Notes on a minibinder for a phage tail assembly chaperone

Target, a phage tail assembly chaperone from Pseudomonadota, or possibly one domain of it: MNYKSLLKPNSAPTEIPALGQKVFVRRLSSTELDDYLKAIDRETDNDKLNVLGIELFLGALVNEDGSKPKKTDLPTVAELLAVHAPGDLKEAVMDVQRNSYGTLETARKN

Starting design, a 73-residue minibinder: SEKVERLRPKLEEHLEEARPKLIAAGTLSPEDIEFGLALVGARVDKFLEEKGDSVTEAEFEKAVATRLRVILN

In silico complex, binder last:
């Protein structure tokens, strides 16, 4: 039995609304989410916190078939900041996290 | 840990105080508000478990504020 087959990089893309359109996202790995959380815990500059979140969102975007988008097909952080309200960007960042974690909310109340 | 158990109610107070601020800001959906609060709670719980009785109230308040800042900002 070769359980290294569990390392196959694959999850079906999820279509979510973000920033005024439908986008496809992958589920971020445990390592990716942990690295993000450590980075934001260390960061004291609110502008840099926002950049880290937008980078997490961009890193979660995939094509409909699950393939990685071309770099030239992605907006930059600066381009997104120039166009979108802070609340809309915050919602997009939260939505890719929620898509990755699933349901956390009930565990905290017990 | 005795100290951690005394801090848990204070953590819940902070989360409950944040909820109306997030609602009033109107930027996050109700689902993302509850997810965000649950995530902060879980992250602070992990911090407290790692510190155990060595945690100070100042460290606890900073840990809560740091993690809430991301969703309240």
């Amino acid at each position: 039995m070769n359980y290294k087959s569990l390392l196959k990089p694959n999850s079906a893309p999820t279509e979510i609304p973000a920033l005024g359109q439908k986008v496809f996202v992958r589920r971020l790995s445990s390592t990716e989410l942990d690295d993000y959380l450590k980075a934001i815990d260390r960061e004291t500059d609110n502008d840099k916190l926002n950049v880290l979140g937008i980078e997490l969102f961009l890193g979660a975007l995939v094509n409909e078939d699950g393939s990685k988008p071309k770099k030239t097909d992605l907006p930059t952080v600066a381009e997104l900041l120039a166009v979108h309200a802070p609340g809309d960007l915050k919602e997009a960042v939260m939505d890719v996290q929620r898509n990755s974690y699933g349901t956390l909310e009930t565990a905290r109340k017990n | 840990s005795e100290k951690v158990e005394r801090l848990r109610p204070k953590l819940e107070e902070h989360l409950e105080e944040a909820r109306p601020k997030l609602i009033a800001a109107g930027t996050l959906s109700p689902e993302d508000i509850e997810f965000g609060l649950a995530l902060v709670g879980a992250r602070v719980d992990k911090f407290l478990e790692e510190k155990g009785d060595s945690v100070t109230e100042a460290e606890f308040e900073k840990a809560v504020a740091t993690r809430l800042r991301v969703i309240l900002n």

The site is mostly helical and draws on two stretches of the target, Leu37 to Leu49 and Gly87 to Arg108, both mixing hydrophobic and charged side chains. The binder's second helix and the loop before it lie mainly along the latter stretch, while its third helix reaches the former. All structures here are modeled, so every effect on binding is a prediction and not a measurement.

Trial 1 puts lysine in place of Gly41 and glutamate in place of Asp45, in the binder's second helix. Both original residues contact target Arg108, the glycine through a backbone hydrogen bond and the aspartate through a salt bridge. The pair is computed to be unfavorable and is dropped. Lys41 brings a positive charge near that arginine, Glu45 finds no steady partner, and binder Glu12 and Glu31 lose their salt bridges. Repulsion may contribute, though the replacements cannot be judged separately.

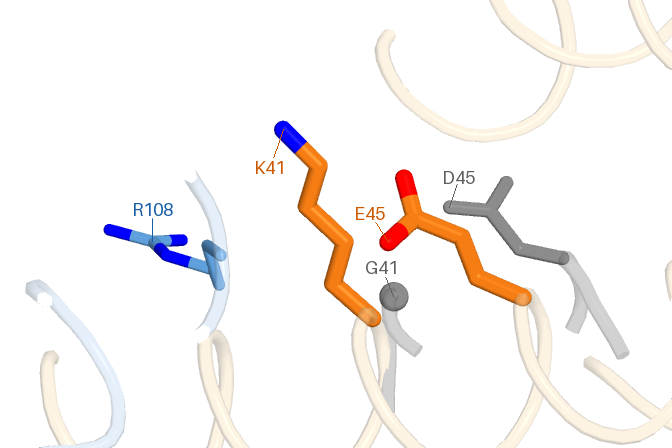
Lysine in place of Gly41 and glutamate in place of Asp45 near target Arg108, with old side chains gray, new ones orange and target residues blue. Each close-up shows one of several predicted models, with close polar atoms joined by dashes; the text goes by what most predictions agree on, which may be fewer bonds.

Trial 2 puts glutamine in place of Ala42 in the second helix and isoleucine in place of Thr66 in the third. The alanine grazes target Arg108, and the threonine rests against target Asp41. This combination is computed to be favorable and becomes the working design. The new side chains make much the same contacts, but binder Glu34 now meets target Glu105, and binder Arg69 hydrogen-bonds to the backbone of target Ile40. The gain may come from a shift in how the helices sit.

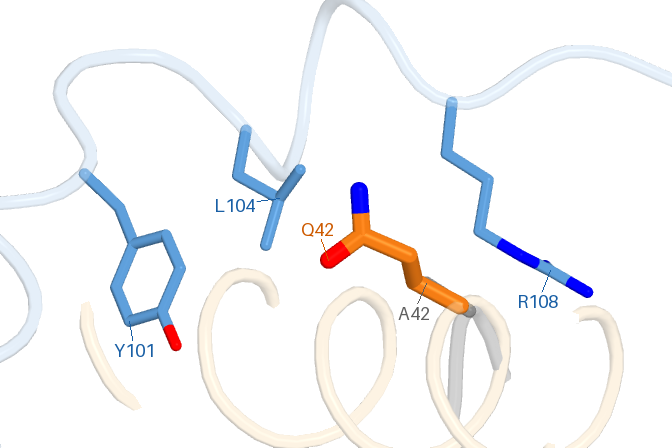
Glutamine in place of Ala42, with target Tyr101, Leu104 and Arg108.

Trial 3 has asparagine in place of Thr27, a binder loop residue lying against target Gly87. The effect is computed to be neutral, so threonine stays. Asparagine keeps the same contact, suggesting that either small polar side chain serves.

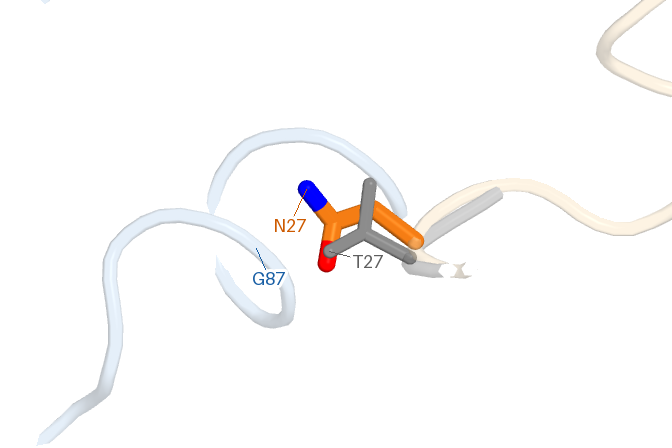
Asparagine in place of Thr27, beside target Gly87.

Trial 4 puts asparagine in place of Asp32 in the second helix. On the target, the aspartate touches Glu91 and Met94, forms a salt bridge with Arg98 and sits near the negative charges of Glu91 and Asp95. The replacement is computed to be favorable and joins the working design. Asn32 keeps the packing and hydrogen-bonds to target Glu91, Asp95 and Arg98. A neutral amide can both donate and accept hydrogen bonds, so it probably removes repulsion while satisfying acidic and basic neighbors alike.

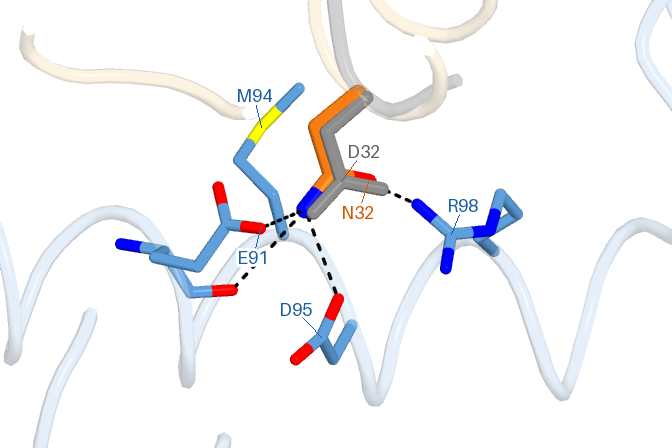
Asparagine in place of Asp32, among target Glu91, Met94, Asp95 and Arg98.

Trial 5 combines asparagine in place of Leu15, which brushes target Arg108 from the first helix, with isoleucine in place of Leu28, a loop residue against target Lys90. Together they are computed to be neutral, and neither is kept. Ile28 also reaches target Glu91 and Met94, but Asn15 has no steady contact and binder Phe35 loses target Met94. Gains and losses may cancel.

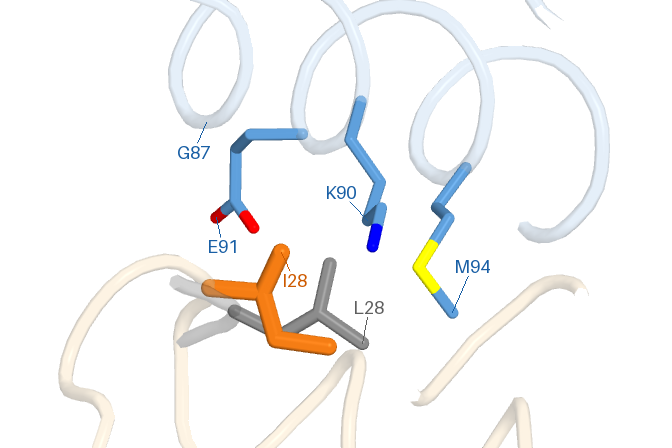
Isoleucine in place of Leu28, with target Lys90, Glu91 and Met94.

Trial 6 puts tryptophan in place of Glu31, a second-helix residue that only skims target Arg98. This is computed to make little difference and is left out. The large ring is just as marginal a contact, so its bulk apparently goes unused.

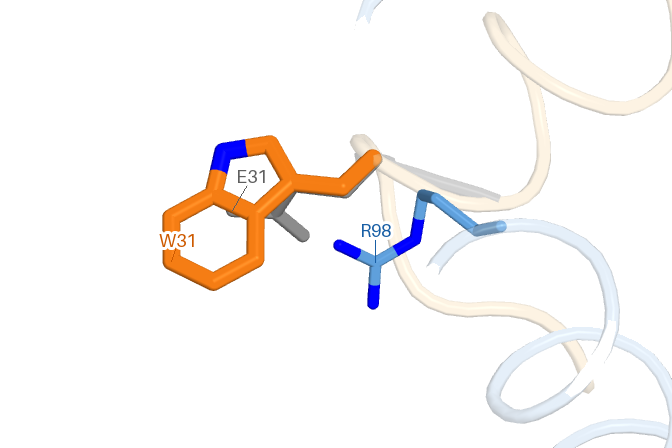
Tryptophan in place of Glu31, near target Arg98.

Trial 7 changes two binder loop positions, with arginine in place of Ser29 and lysine in place of Asn73. The serine hydrogen-bonds to target Glu91, and the asparagine to target Asn46 and, through its backbone, Lys90. The outcome is computed to be neutral, and the working design stands. Both positions keep their backbone hydrogen bonds. Arg29 gains salt bridges with target Glu91 and Asp95 but approaches target Arg98, whose like charge may offset them.

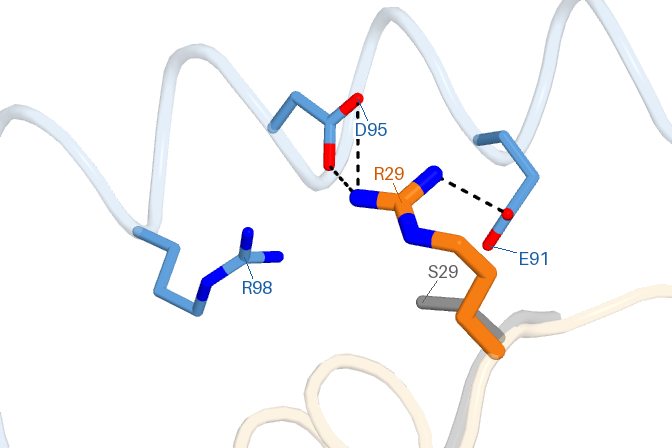
Arginine in place of Ser29, with target Glu91, Asp95 and Arg98.

Trial 8 puts arginine in place of Leu15 and methionine in place of Gln42. The leucine grazes target Arg108, and the glutamine at this stage hydrogen-bonds to the backbone of target Ala107. The pair is computed to be neutral and is not retained. Neither new side chain makes much contact, and binder Glu12 and Asp45 lose their salt bridges with target Arg108. Those bridges may therefore be worth little.

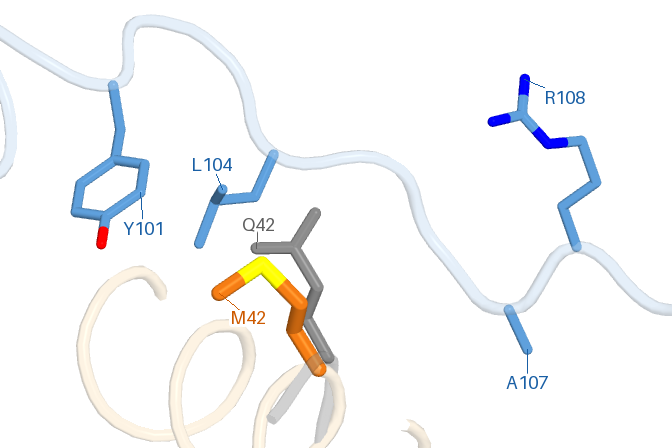
Methionine in place of Gln42, with target Tyr101, Leu104, Ala107 and Arg108.

Trial 9 has tyrosine in place of Leu39, which lies against target Tyr101 from the second helix. The change is computed to be unfavorable, so leucine stays. Tyr39 keeps the contact, adds a hydrogen bond to the same residue and reaches target Leu37, while binder Phe35 loses target Met94. These contacts do not clearly explain the result, though the larger ring may disturb nearby packing.

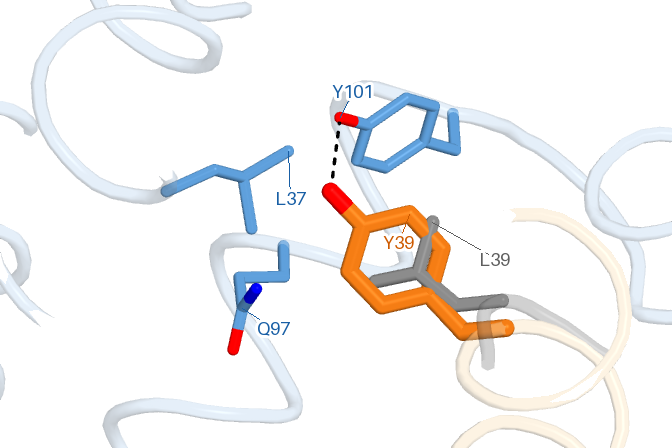
Tyrosine in place of Leu39, with target Leu37, Gln97 and Tyr101.

Trial 10 puts proline in place of Val70, near the end of the third helix. The valine touches target Ile40, and its backbone hydrogen-bonds to target Lys90. Proline is computed to be favorable and enters the working design. Both contacts persist, and binder Leu28 gains target Met94. The local contacts offer no explanation, but the ring may hold the backbone in a suitable shape.

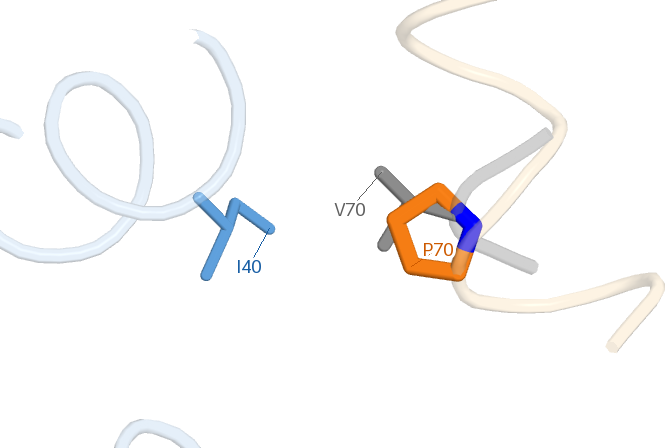
Proline in place of Val70, beside target Ile40.

Trial 11 pairs isoleucine in place of Glu31 with arginine in place of Ile71. The glutamate brushes target Arg98 and Glu105, while Ile71 sits against target Met94 from the third helix. The result is computed to be strongly unfavorable, and both are discarded. No reliable bound arrangement emerges, so new contacts cannot be read. Since position 31 tolerates tryptophan, the likelier cause is the long, charged arginine at a hydrophobic contact, although it is not tested alone.

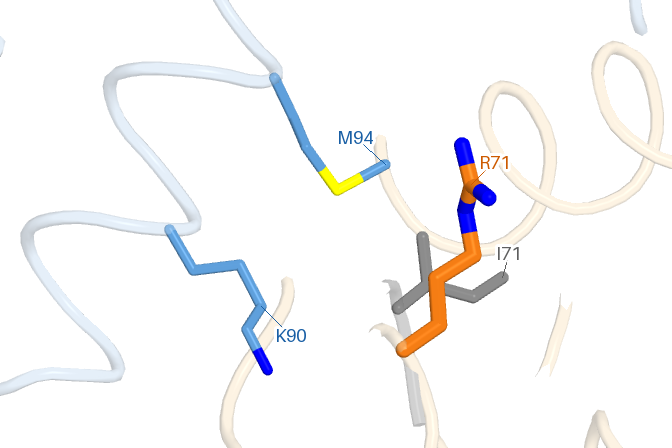
Arginine in place of Ile71, overlaid on the earlier design's pose, with target Lys90 and Met94.

Trial 12 puts serine in place of Arg43, which extends from the second helix to touch target Leu37 and form a salt bridge with target Asp41. It is computed to be unfavorable, and arginine remains. Ser43 makes no lasting contact, and binder Pro70 loses its backbone hydrogen bond to target Lys90. Serine probably lacks both the reach and the charge this position uses.

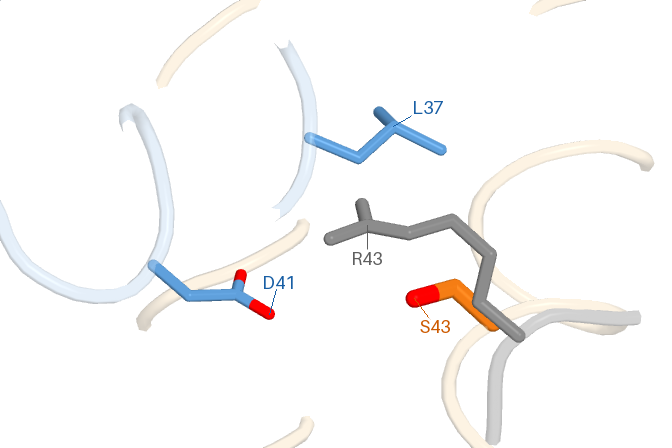
Serine in place of Arg43, with target Leu37 and Asp41.

Trial 13 has glutamine in place of Leu28 and proline in place of Gly41. The leucine rests on target Lys90 and Met94, and the glycine skims target Arg108. This pair is computed to be unfavorable and is set aside. Gln28 loses the methionine, Pro41 has no steady contact, and binder Ala38 leaves target Leu104. Lost hydrophobic packing, a proline distorting the middle of the second helix, or both could be responsible.

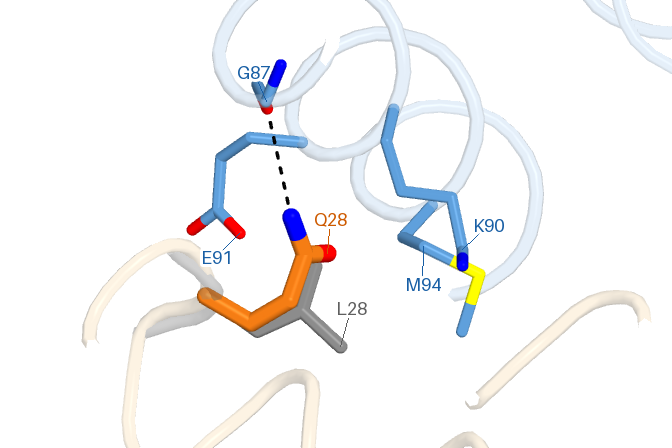
Glutamine in place of Leu28, with target Lys90, Glu91 and Met94.

Trial 14 puts aspartate in place of Glu34, a second-helix residue touching target Glu105. The shortening is computed to be neutral and is not adopted. Asp34 loses the contact, which suggests that it contributes little.

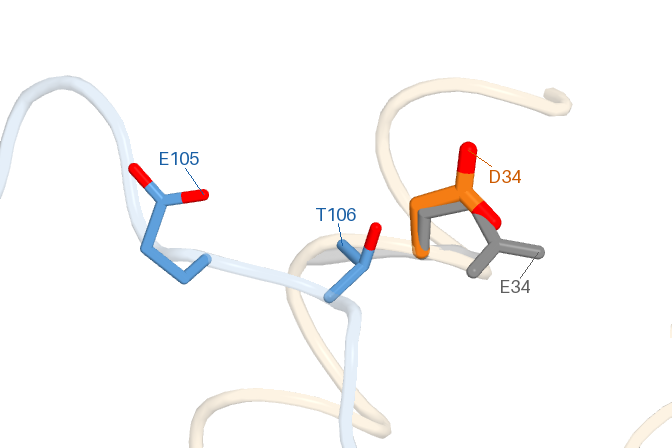
Aspartate in place of Glu34, near target Glu105 and Thr106.

Trial 15 combines glutamate in place of Phe35 with histidine in place of Ile66. From the second helix, the phenylalanine spans target Gln97, Arg98, Tyr101 and Leu104, while the isoleucine touches target Asp41. The combination is computed to be strongly unfavorable and is rejected. His66 keeps its contact and adds a hydrogen bond. Glu35 loses target Gln97 and Tyr101 and sits near the like charge of target Glu105, and binder Leu28, Pro70 and Ile71 lose hydrophobic contacts. Trading the ring for a charge is the likelier cause, though histidine may share in it.

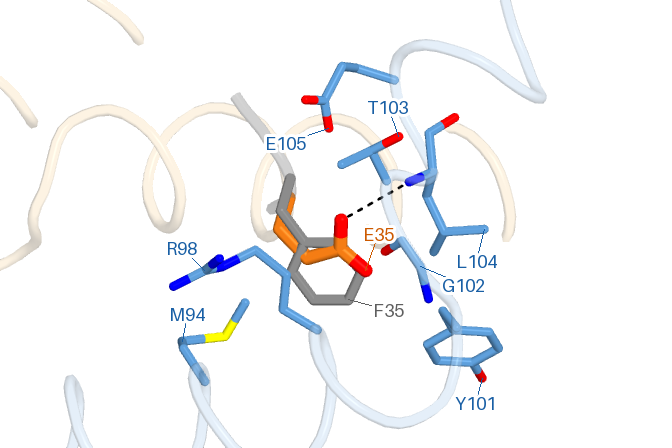
Glutamate in place of Phe35, with target Met94, Arg98, Tyr101, Leu104 and Glu105.

Trial 16 puts glutamine in place of Arg67, which lies against target Asp41 from the third helix and forms a salt bridge with it. The replacement is computed to be unfavorable and is not kept. Gln67 offers only a hydrogen bond, and binder Arg43 loses its own bridge to that aspartate. Positive charge here seems to help anchor this side of the interface.

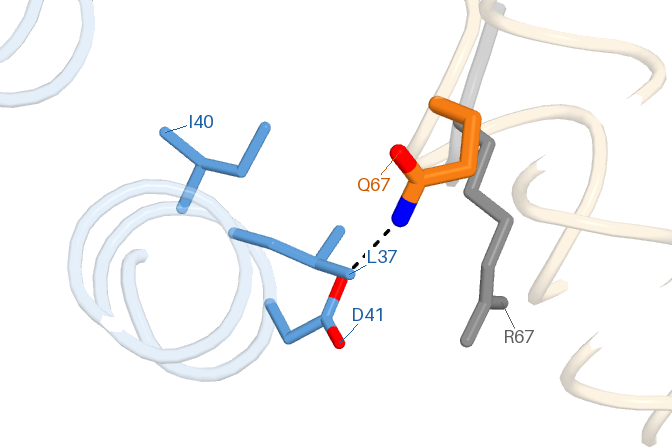
Glutamine in place of Arg67, with target Leu37, Ile40 and Asp41.

The best design overall carries Asn32, Gln42, Ile66 and Pro70. It is computed to be far more favorable than the start, and its interface is predicted with confidence.

Final design: SEKVERLRPKLEEHLEEARPKLIAAGTLSPENIEFGLALVGQRVDKFLEEKGDSVTEAEFEKAVAIRLRPILN

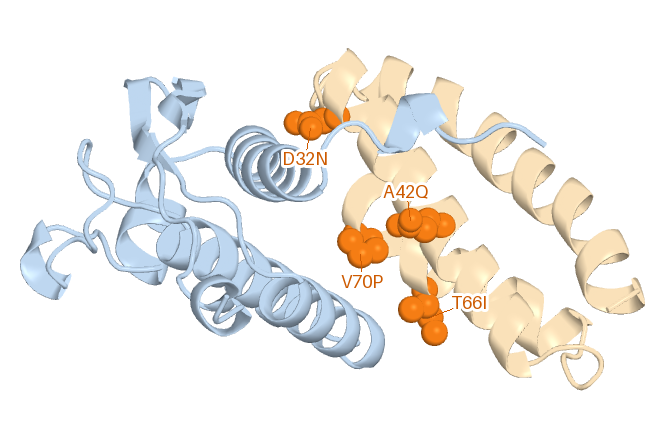
The whole final complex, with the target pale blue, the binder pale orange and side chains that differ from the start as orange spheres.

Against this target, the predictions favor a hydrophobic center, with binder Phe35 and Leu39 on target Tyr101 and Leu104, and binder Leu28 and Ile71 on target Met94. The evidence for positions 28, 35 and 71 comes only from paired replacements. Beside that center, they favor a neutral amide at binder position 32, facing the mixed charges of target Glu91, Asp95 and Arg98, and arginines at binder positions 43 and 67, facing target Asp41. Proline is preferred to valine at binder position 70, and binder Gln42 and Ile66 are supported as a pair.

The predictions argue against putting charge into the hydrophobic center, enlarging binder Leu39 to tyrosine, or trading either arginine for a shorter, neutral side chain. Less certainly, they also disfavor lysine or proline at binder position 41. Binder positions 27, 31 and 34 each tolerate the single replacement tried, and the salt bridges to target Arg108 appear dispensable.